Biochemist: The target is a type II toxin-antitoxin system HicA family toxin from Bacillota: MSKIEKLIAKIENYKSGNKIEFSDLEKYLKYSGFKKKKQNGTSHVIFTHDLLDRPFPIPKHGNSVKEVYVKKAVELVEEINYRKEER

The starting antibody Fv, numbered sequentially along each chain, is: VH: QVQLQESGPGLVKPSQTLSLTCSFSGFSLSEEFEVVGWIRQPSGKGLEWLAHIKWNDKKKYNPSLKSRLTISKDTSKNQVSLKITSVTAADTAVYFCAREGFETLAFDSWGQGTLVTVSS VL: DIQMTQSTSSLSASVGDRVTITCRASQSVGATLNWYQQKPGKAVKLLIYWVVPLYSGVPSRFSGSGSGTDYTLTISSLQQEDFATYFCQQFRRTPWTFGQGTKLEIK

The two are predicted to dock like this:
Amino acid sequence: MSKIEKLIAKIENYKSGNKIEFSDLEKYLKYSGFKKKKQNGTSHVIFTHDLLDRPFPIPKHGNSVKEVYVKKAVELVEEINYRKEER
Amino acid sequence: QVQLQESGPGLVKPSQTLSLTCSFSGFSLSEEFEVVGWIRQPSGKGLEWLAHIKWNDKKKYNPSLKSRLTISKDTSKNQVSLKITSVTAADTAVYFCAREGFETLAFDSWGQGTLVTVSS
Amino acid sequence: DIQMTQSTSSLSASVGDRVTITCRASQSVGATLNWYQQKPGKAVKLLIYWVVPLYSGVPSRFSGSGSGTDYTLTISSLQQEDFATYFCQQFRRTPWTFGQGTKLEIK
């Protein structure tokens, strides 16, 4: 398996208690077509995708990412893939 | 500091058009990802989302009222307006405007609400 | 449309109690579940967004949990100022929808 395939499996098979690094989640989102935007004066890194109506904000606190943001990222990628197949 | 305030007619007769204005400060709808929405609450009941308007002028309406609703903005005045046509007693409620925050993806700032009564 | 159900409309508890308020979605909302507090005559306040994170200025006695269709708001040690109605809300798909509310009565 390629490095990106291993990363995708790690994130999409995420289990409670595992740590996911922010950089890994960022790579996962970029591979899935998200673009990163920075906002002055915010603790959140903002990700956007042309097929989504709202941005995806992720707070950057240290190196790891809380479970709720990992689960949300997987949900959004599934939604994006669904919308791509409908076109 | 984000603040929002609703203004409305107080009393409206059935079949008339209800017009509401939300005046806000602490952000602008010219800023990317900013969104203002309208929510109402009939007396002693739950909250019902009505519509929102985005910085890029895209709009969404609650399908249960969609043909009766019109939302618009005046970015230079920091105002959002909502019109509801053909009102009935079922439209009697407190009407709130709120910011849909881009960092929270939630209604993170609300006005105090304005009561609108539909009565003959 | 996604329906949000709060099966308990009113709940009585004493200061110092641990209180749990529940919310169920008609279909999965994943992480897009928020909690609000409403006191009579006051603006609605955001308490919790995305199931778990506390909004700025919200006391640490408030916590959220849940996934899929079942969510909870917990107040670990109830205070006098926590008398209010609590609403859950999904932010998965428009129309945005709220639970019917749970009124927390103290004393």

How does it sit?

Structural biologist: All structures and binding outcomes here are computed, not measured. Heavy-chain Phe33 rests on target Ile46, Thr48 and Pro55, while heavy-chain Glu32, Lys60 and Glu100 pair with target Lys37, Asp53 and Arg54, respectively. Light-chain Trp50 lies against target Phe56, Pro57, Tyr69 and Lys72, and light-chain Arg92 and Arg93 reach the target's helical Glu75 and Glu79.

Biochemist: With that as the parent, what does heavy-chain E103Q in CDR-H3 do?

Structural biologist: It is predicted to bind worse. Glutamate hydrogen-bonds to target Thr42 and touches His44. The glutamine design has no reliable placement, leaving the cause unclear.

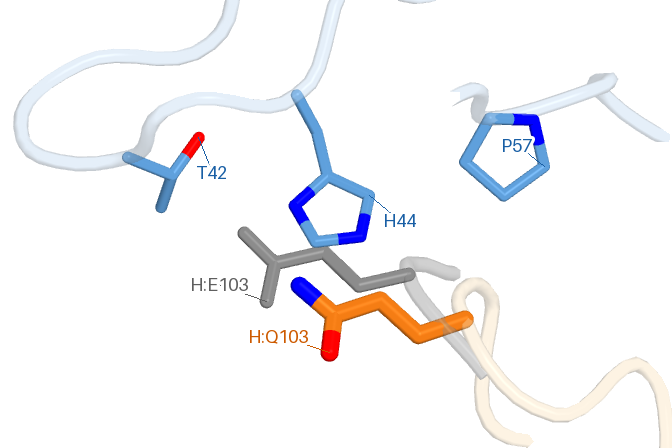
Heavy-chain E103Q near target Thr42, His44 and Pro57, with the old side chain gray, the new orange and target residues blue. Here and below, any dashes link polar atoms that lie close in one sampled model; the description keeps to bonds found in a majority of the models.

Biochemist: And light-chain T94Y in CDR-L3?

Structural biologist: The modelled interaction gets stronger, making this the parent. Threonine has no steady contact, whereas the longer tyrosine packs against and hydrogen-bonds to target Asp53. That loop residue also switches its salt bridge from heavy-chain Lys60 to Lys54.

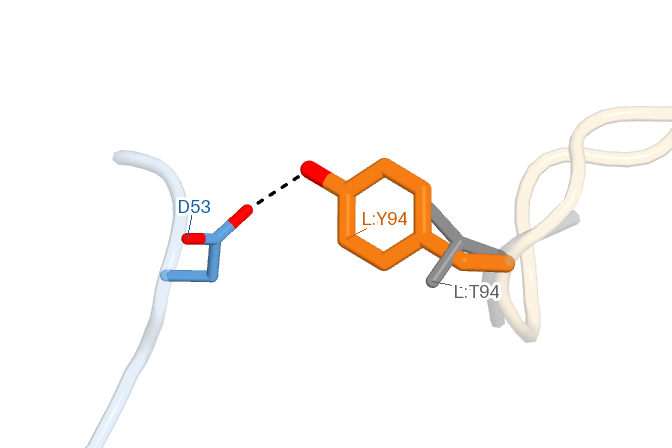
Light-chain T94Y beside target Asp53.

Biochemist: What about light-chain G30D in CDR-L1 with R93I in CDR-L3?

Structural biologist: Predicted binding is about level, so the parent stays. Aspartate puts a like charge near target Glu75, which glycine only grazes, and isoleucine gives up the bridge to Glu79. Contacts gained elsewhere may offset the losses.

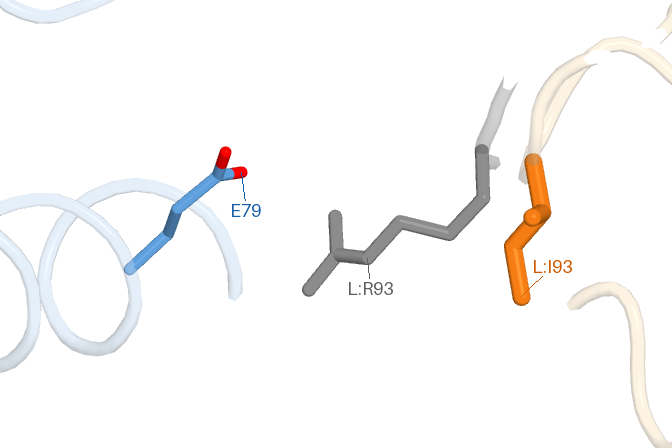
Light-chain R93I beside target Glu79.

Biochemist: How does light-chain Y94R fare?

Structural biologist: It is predicted to destabilize the complex greatly. Arginine could in principle pair with target Asp53, but no dependable pose emerges. Opposite charge apparently cannot replace tyrosine's fit.

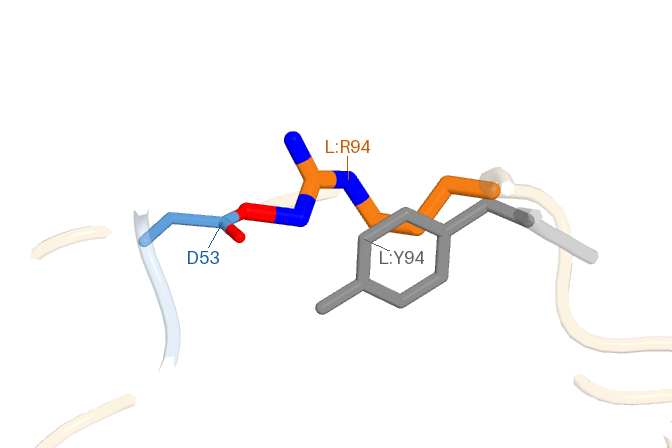
Light-chain Y94R beside target Asp53.

Biochemist: And heavy-chain L105K in CDR-H3 with light-chain G30K?

Structural biologist: That design is predicted to bind far worse, and its placement is uncertain. Leucine covers target Pro55 and Pro57, a nonpolar patch that probably suits lysine poorly, though either change could be responsible.

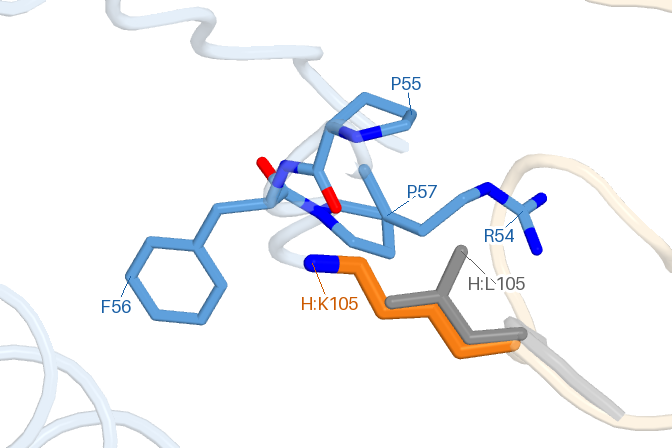
Heavy-chain L105K overlaid on the parent's pose, near target Arg54, Pro55, Phe56 and Pro57.

Biochemist: What does light-chain T32R in CDR-L1 do?

Structural biologist: The modelled interaction gets much weaker. Threonine lies against target Lys72, where arginine may bring crowding and repulsion, although its contacts cannot be read reliably.

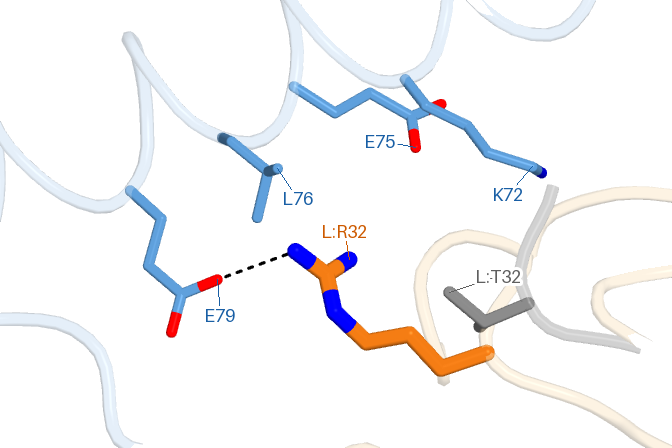
Light-chain T32R near target Lys72, Glu75, Leu76 and Glu79.

Biochemist: And light-chain Y49H, in the framework?

Structural biologist: Much worse binding is predicted. Tyrosine only brushes target His44 and Tyr69, and the histidine design has no trustworthy pose, so the contacts do not explain the drop.

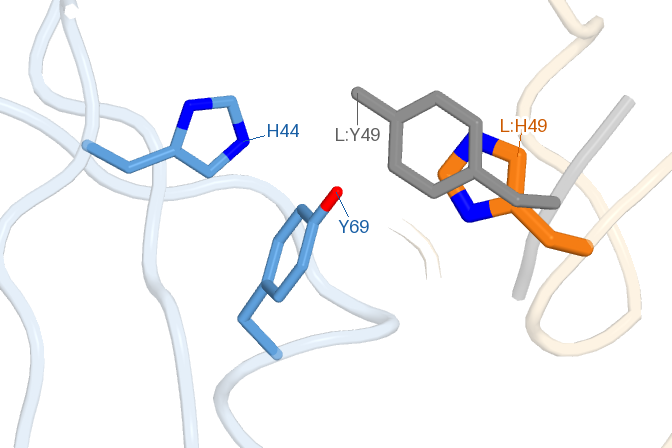
Light-chain Y49H near target His44 and Tyr69.

Biochemist: What about heavy-chain K54W in CDR-H2?

Structural biologist: It is predicted to destabilize the complex severely. Lysine holds target Asp53 through a salt bridge and a hydrogen bond to its backbone. Tryptophan's position is uncertain, but a bulky neutral ring cannot supply that charge pairing.

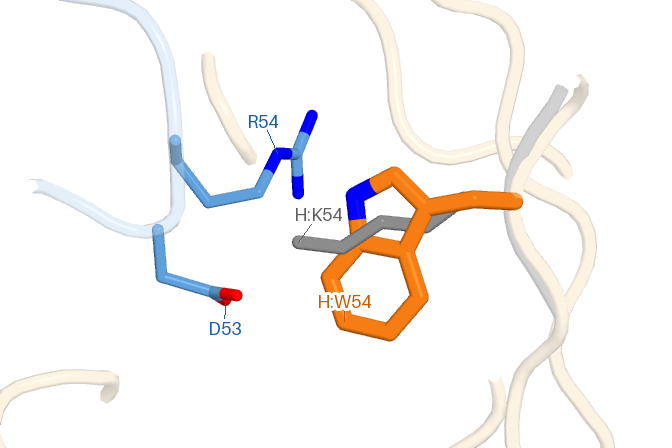
Heavy-chain K54W overlaid on the parent's pose, near target Asp53 and Arg54.

Biochemist: And heavy-chain E32D in CDR-H1 with G101M in CDR-H3?

Structural biologist: Together they make the modelled interaction far weaker, with no settled arrangement. Aspartate may be too short for glutamate's bridge to target Lys37, or methionine may crowd target Arg54, which glycine skims. The effects cannot be separated.

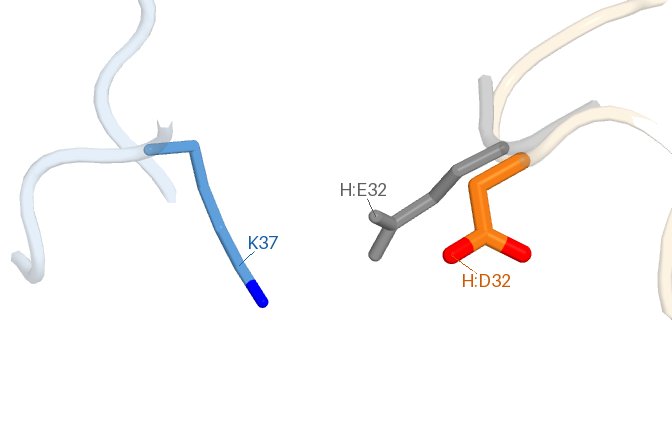
Heavy-chain E32D overlaid on the parent's pose, beside target Lys37.

Biochemist: How does heavy-chain E103V compare?

Structural biologist: Predicted binding hardly moves, and the parent stays. Valine keeps the packing against target His44 without the hydrogen bond to Thr42. Both that bond and the charge therefore seem dispensable, leaving glutamine's result unexplained.

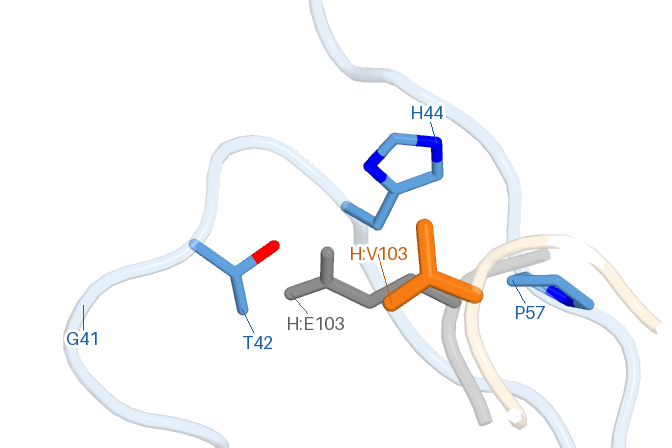
Heavy-chain E103V near target Gly41, Thr42, His44 and Pro57.

Biochemist: And light-chain T32I?

Structural biologist: It is predicted to bind far worse and cannot be placed with confidence. Isoleucine is uncharged, so repulsion cannot explain both this and arginine. Extra bulk beside target Lys72 may be the shared problem.

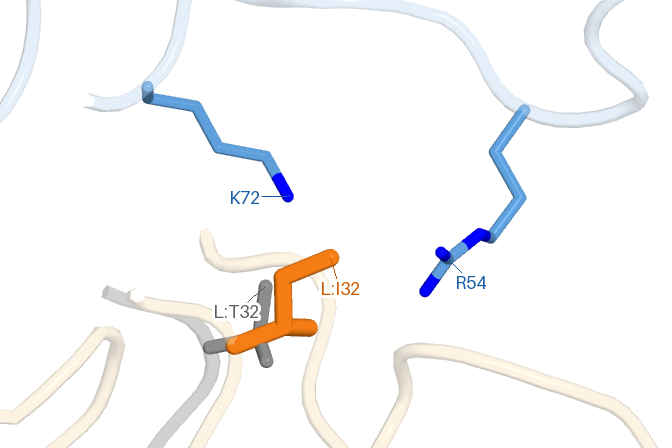
Light-chain T32I near target Arg54 and Lys72.

Biochemist: What happens with heavy-chain F33I in CDR-H1?

Structural biologist: The modelled interaction weakens sharply. Phenylalanine spreads across target Pro55 and the strand residues Lys37, Ile46 and Thr48. The new pose is unresolved, but a smaller, branched side chain probably cannot cover that surface.

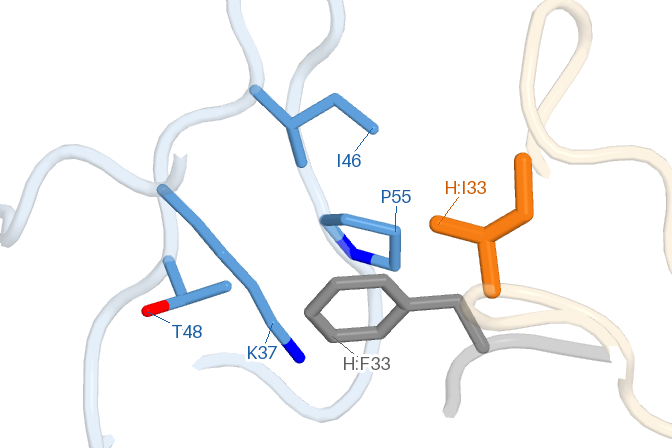
Heavy-chain F33I near target Lys37, Ile46, Thr48 and Pro55.

Biochemist: And light-chain R92K in CDR-L3?

Structural biologist: Predicted stability is essentially unchanged, so arginine stays. It bridges to target Glu75 but sits near the positive Lys72, while the new lysine has no lasting contact. Losing an attraction and a repulsion may balance out.

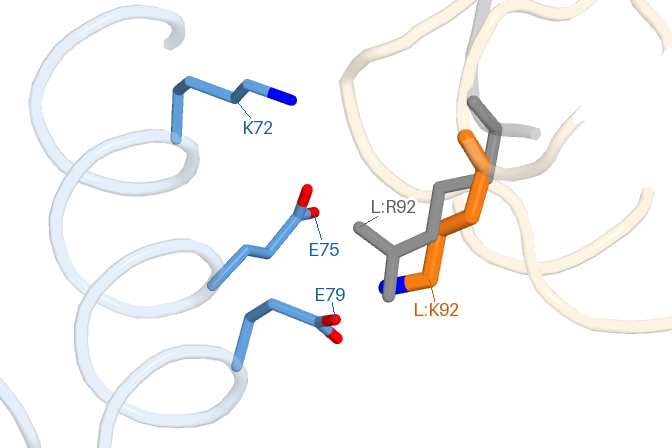
Light-chain R92K near target Lys72, Glu75 and Glu79.

Biochemist: What about light-chain T32D?

Structural biologist: This is predicted to stabilize the complex, and it becomes the parent. Compact aspartate turns simple packing against target Lys72 into a salt bridge, apparently outweighing the like charge of nearby Glu75. Light-chain Trp96 also gains contact with target Arg54.

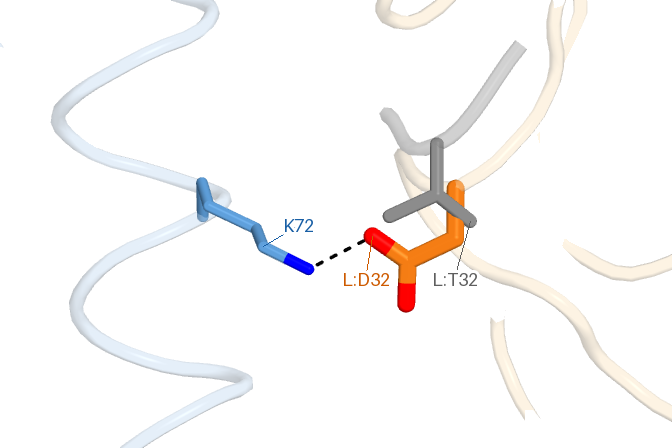
Light-chain T32D beside target Lys72.

Biochemist: And heavy-chain K60H in CDR-H2 with light-chain F91D in CDR-L3?

Structural biologist: The design is predicted to bind better, so both carry forward. Aspartate keeps phenylalanine's backbone hydrogen bond to target Arg54 and adds packing and a salt bridge there. Histidine, like lysine, scarcely reaches target Asp53. The new bridge may help, but neither change appears alone.

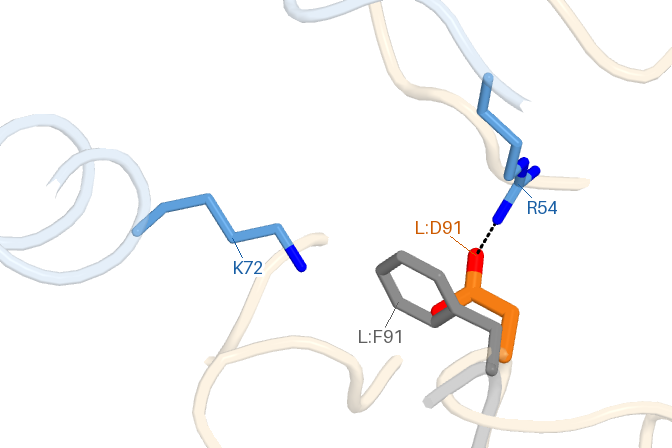
Light-chain F91D near target Arg54 and Lys72.

Biochemist: What does light-chain D91G do?

Structural biologist: The modelled interaction holds about steady, and the parent keeps aspartate. Glycine retains only the backbone hydrogen bond to target Arg54, which cautions against crediting the salt bridge for the previous gain.

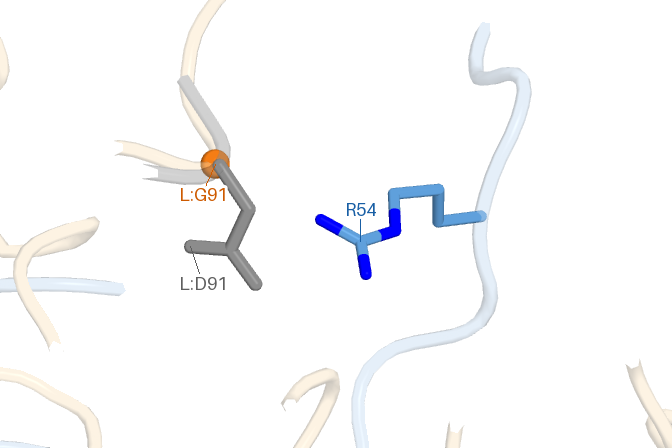
Light-chain D91G beside target Arg54.

Biochemist: How about light-chain G30N with D32W?

Structural biologist: The pair is predicted to bind worse. Asparagine adds a backbone hydrogen bond to target Lys72 and contact with Glu75, while tryptophan leans on Arg54 and Lys72. However, the salt bridge to Lys72 disappears, as does heavy-chain Glu100's to Arg54, plausibly costing more than the packing returns.

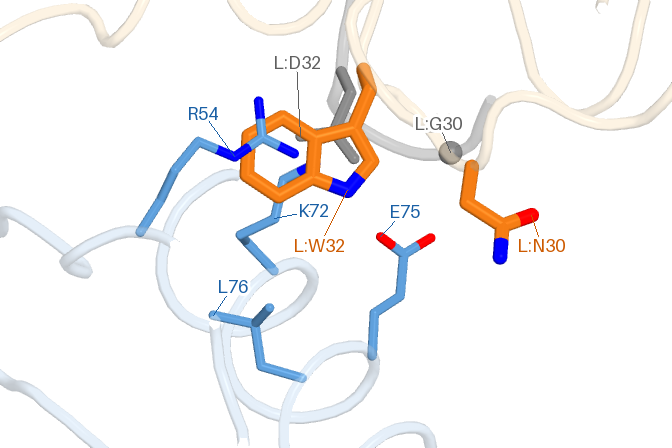
Light-chain D32W and G30N near target Arg54, Lys72, Glu75 and Leu76.

Biochemist: And light-chain P53L in CDR-L2?

Structural biologist: The modelled interaction gets stronger, and the change is kept. Proline touches only target Val68, while leucine also reaches Tyr69, and light-chain Val52 now meets Val68. Fuller nonpolar coverage of this helical patch is the likely reason.

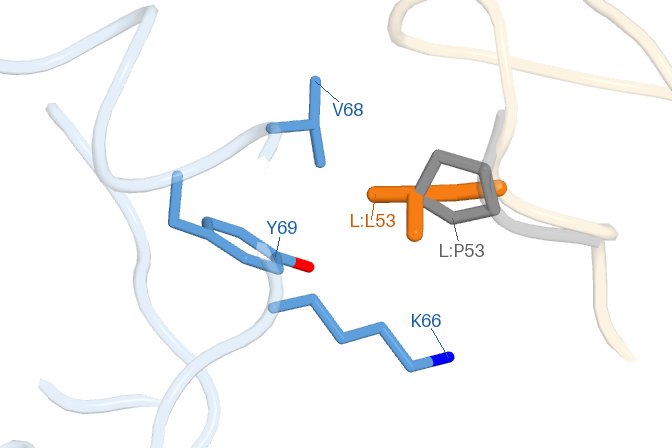
Light-chain P53L near target Lys66, Val68 and Tyr69.

Biochemist: Which design ranks highest overall?

Structural biologist: The one carrying heavy-chain K60H and light-chain T32D, P53L, F91D and T94Y. It has a confidently modelled interface and is predicted to bind far better than the start: VH: QVQLQESGPGLVKPSQTLSLTCSFSGFSLSEEFEVVGWIRQPSGKGLEWLAHIKWNDKKHYNPSLKSRLTISKDTSKNQVSLKITSVTAADTAVYFCAREGFETLAFDSWGQGTLVTVSS VL: DIQMTQSTSSLSASVGDRVTITCRASQSVGADLNWYQQKPGKAVKLLIYWVVLLYSGVPSRFSGSGSGTDYTLTISSLQQEDFATYFCQQDRRYPWTFGQGTKLEIK

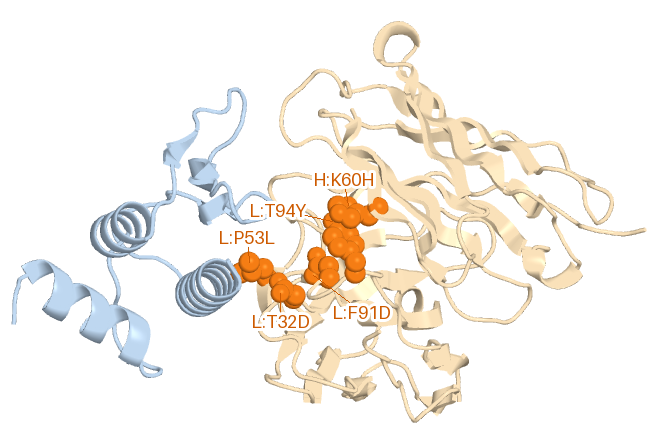
The whole final complex, with the target pale blue, the binder pale orange and side chains that differ from the start as orange spheres.

Biochemist: So what does this target want from a binder?

Structural biologist: The predictions favor light-chain Tyr94 and a positive heavy-chain Lys54 around target Asp53, and a small acid at light-chain position 32 facing target Lys72. For packing, they favor aromatic heavy-chain Phe33 on the target's strands and nonpolar light-chain Leu53 on its helix. Light-chain Tyr49 is worth keeping despite its slight contact. So, on the less certain evidence of paired changes, are heavy-chain Glu32, Gly101 and Leu105.

There is some latitude at light-chain positions 91 and 92, and heavy-chain position 103 accepts valine but not glutamine. The predictions argue against bulk at light-chain position 32, arginine at light-chain 94, tryptophan at heavy-chain 54 and trading the ring at heavy-chain 33 for isoleucine.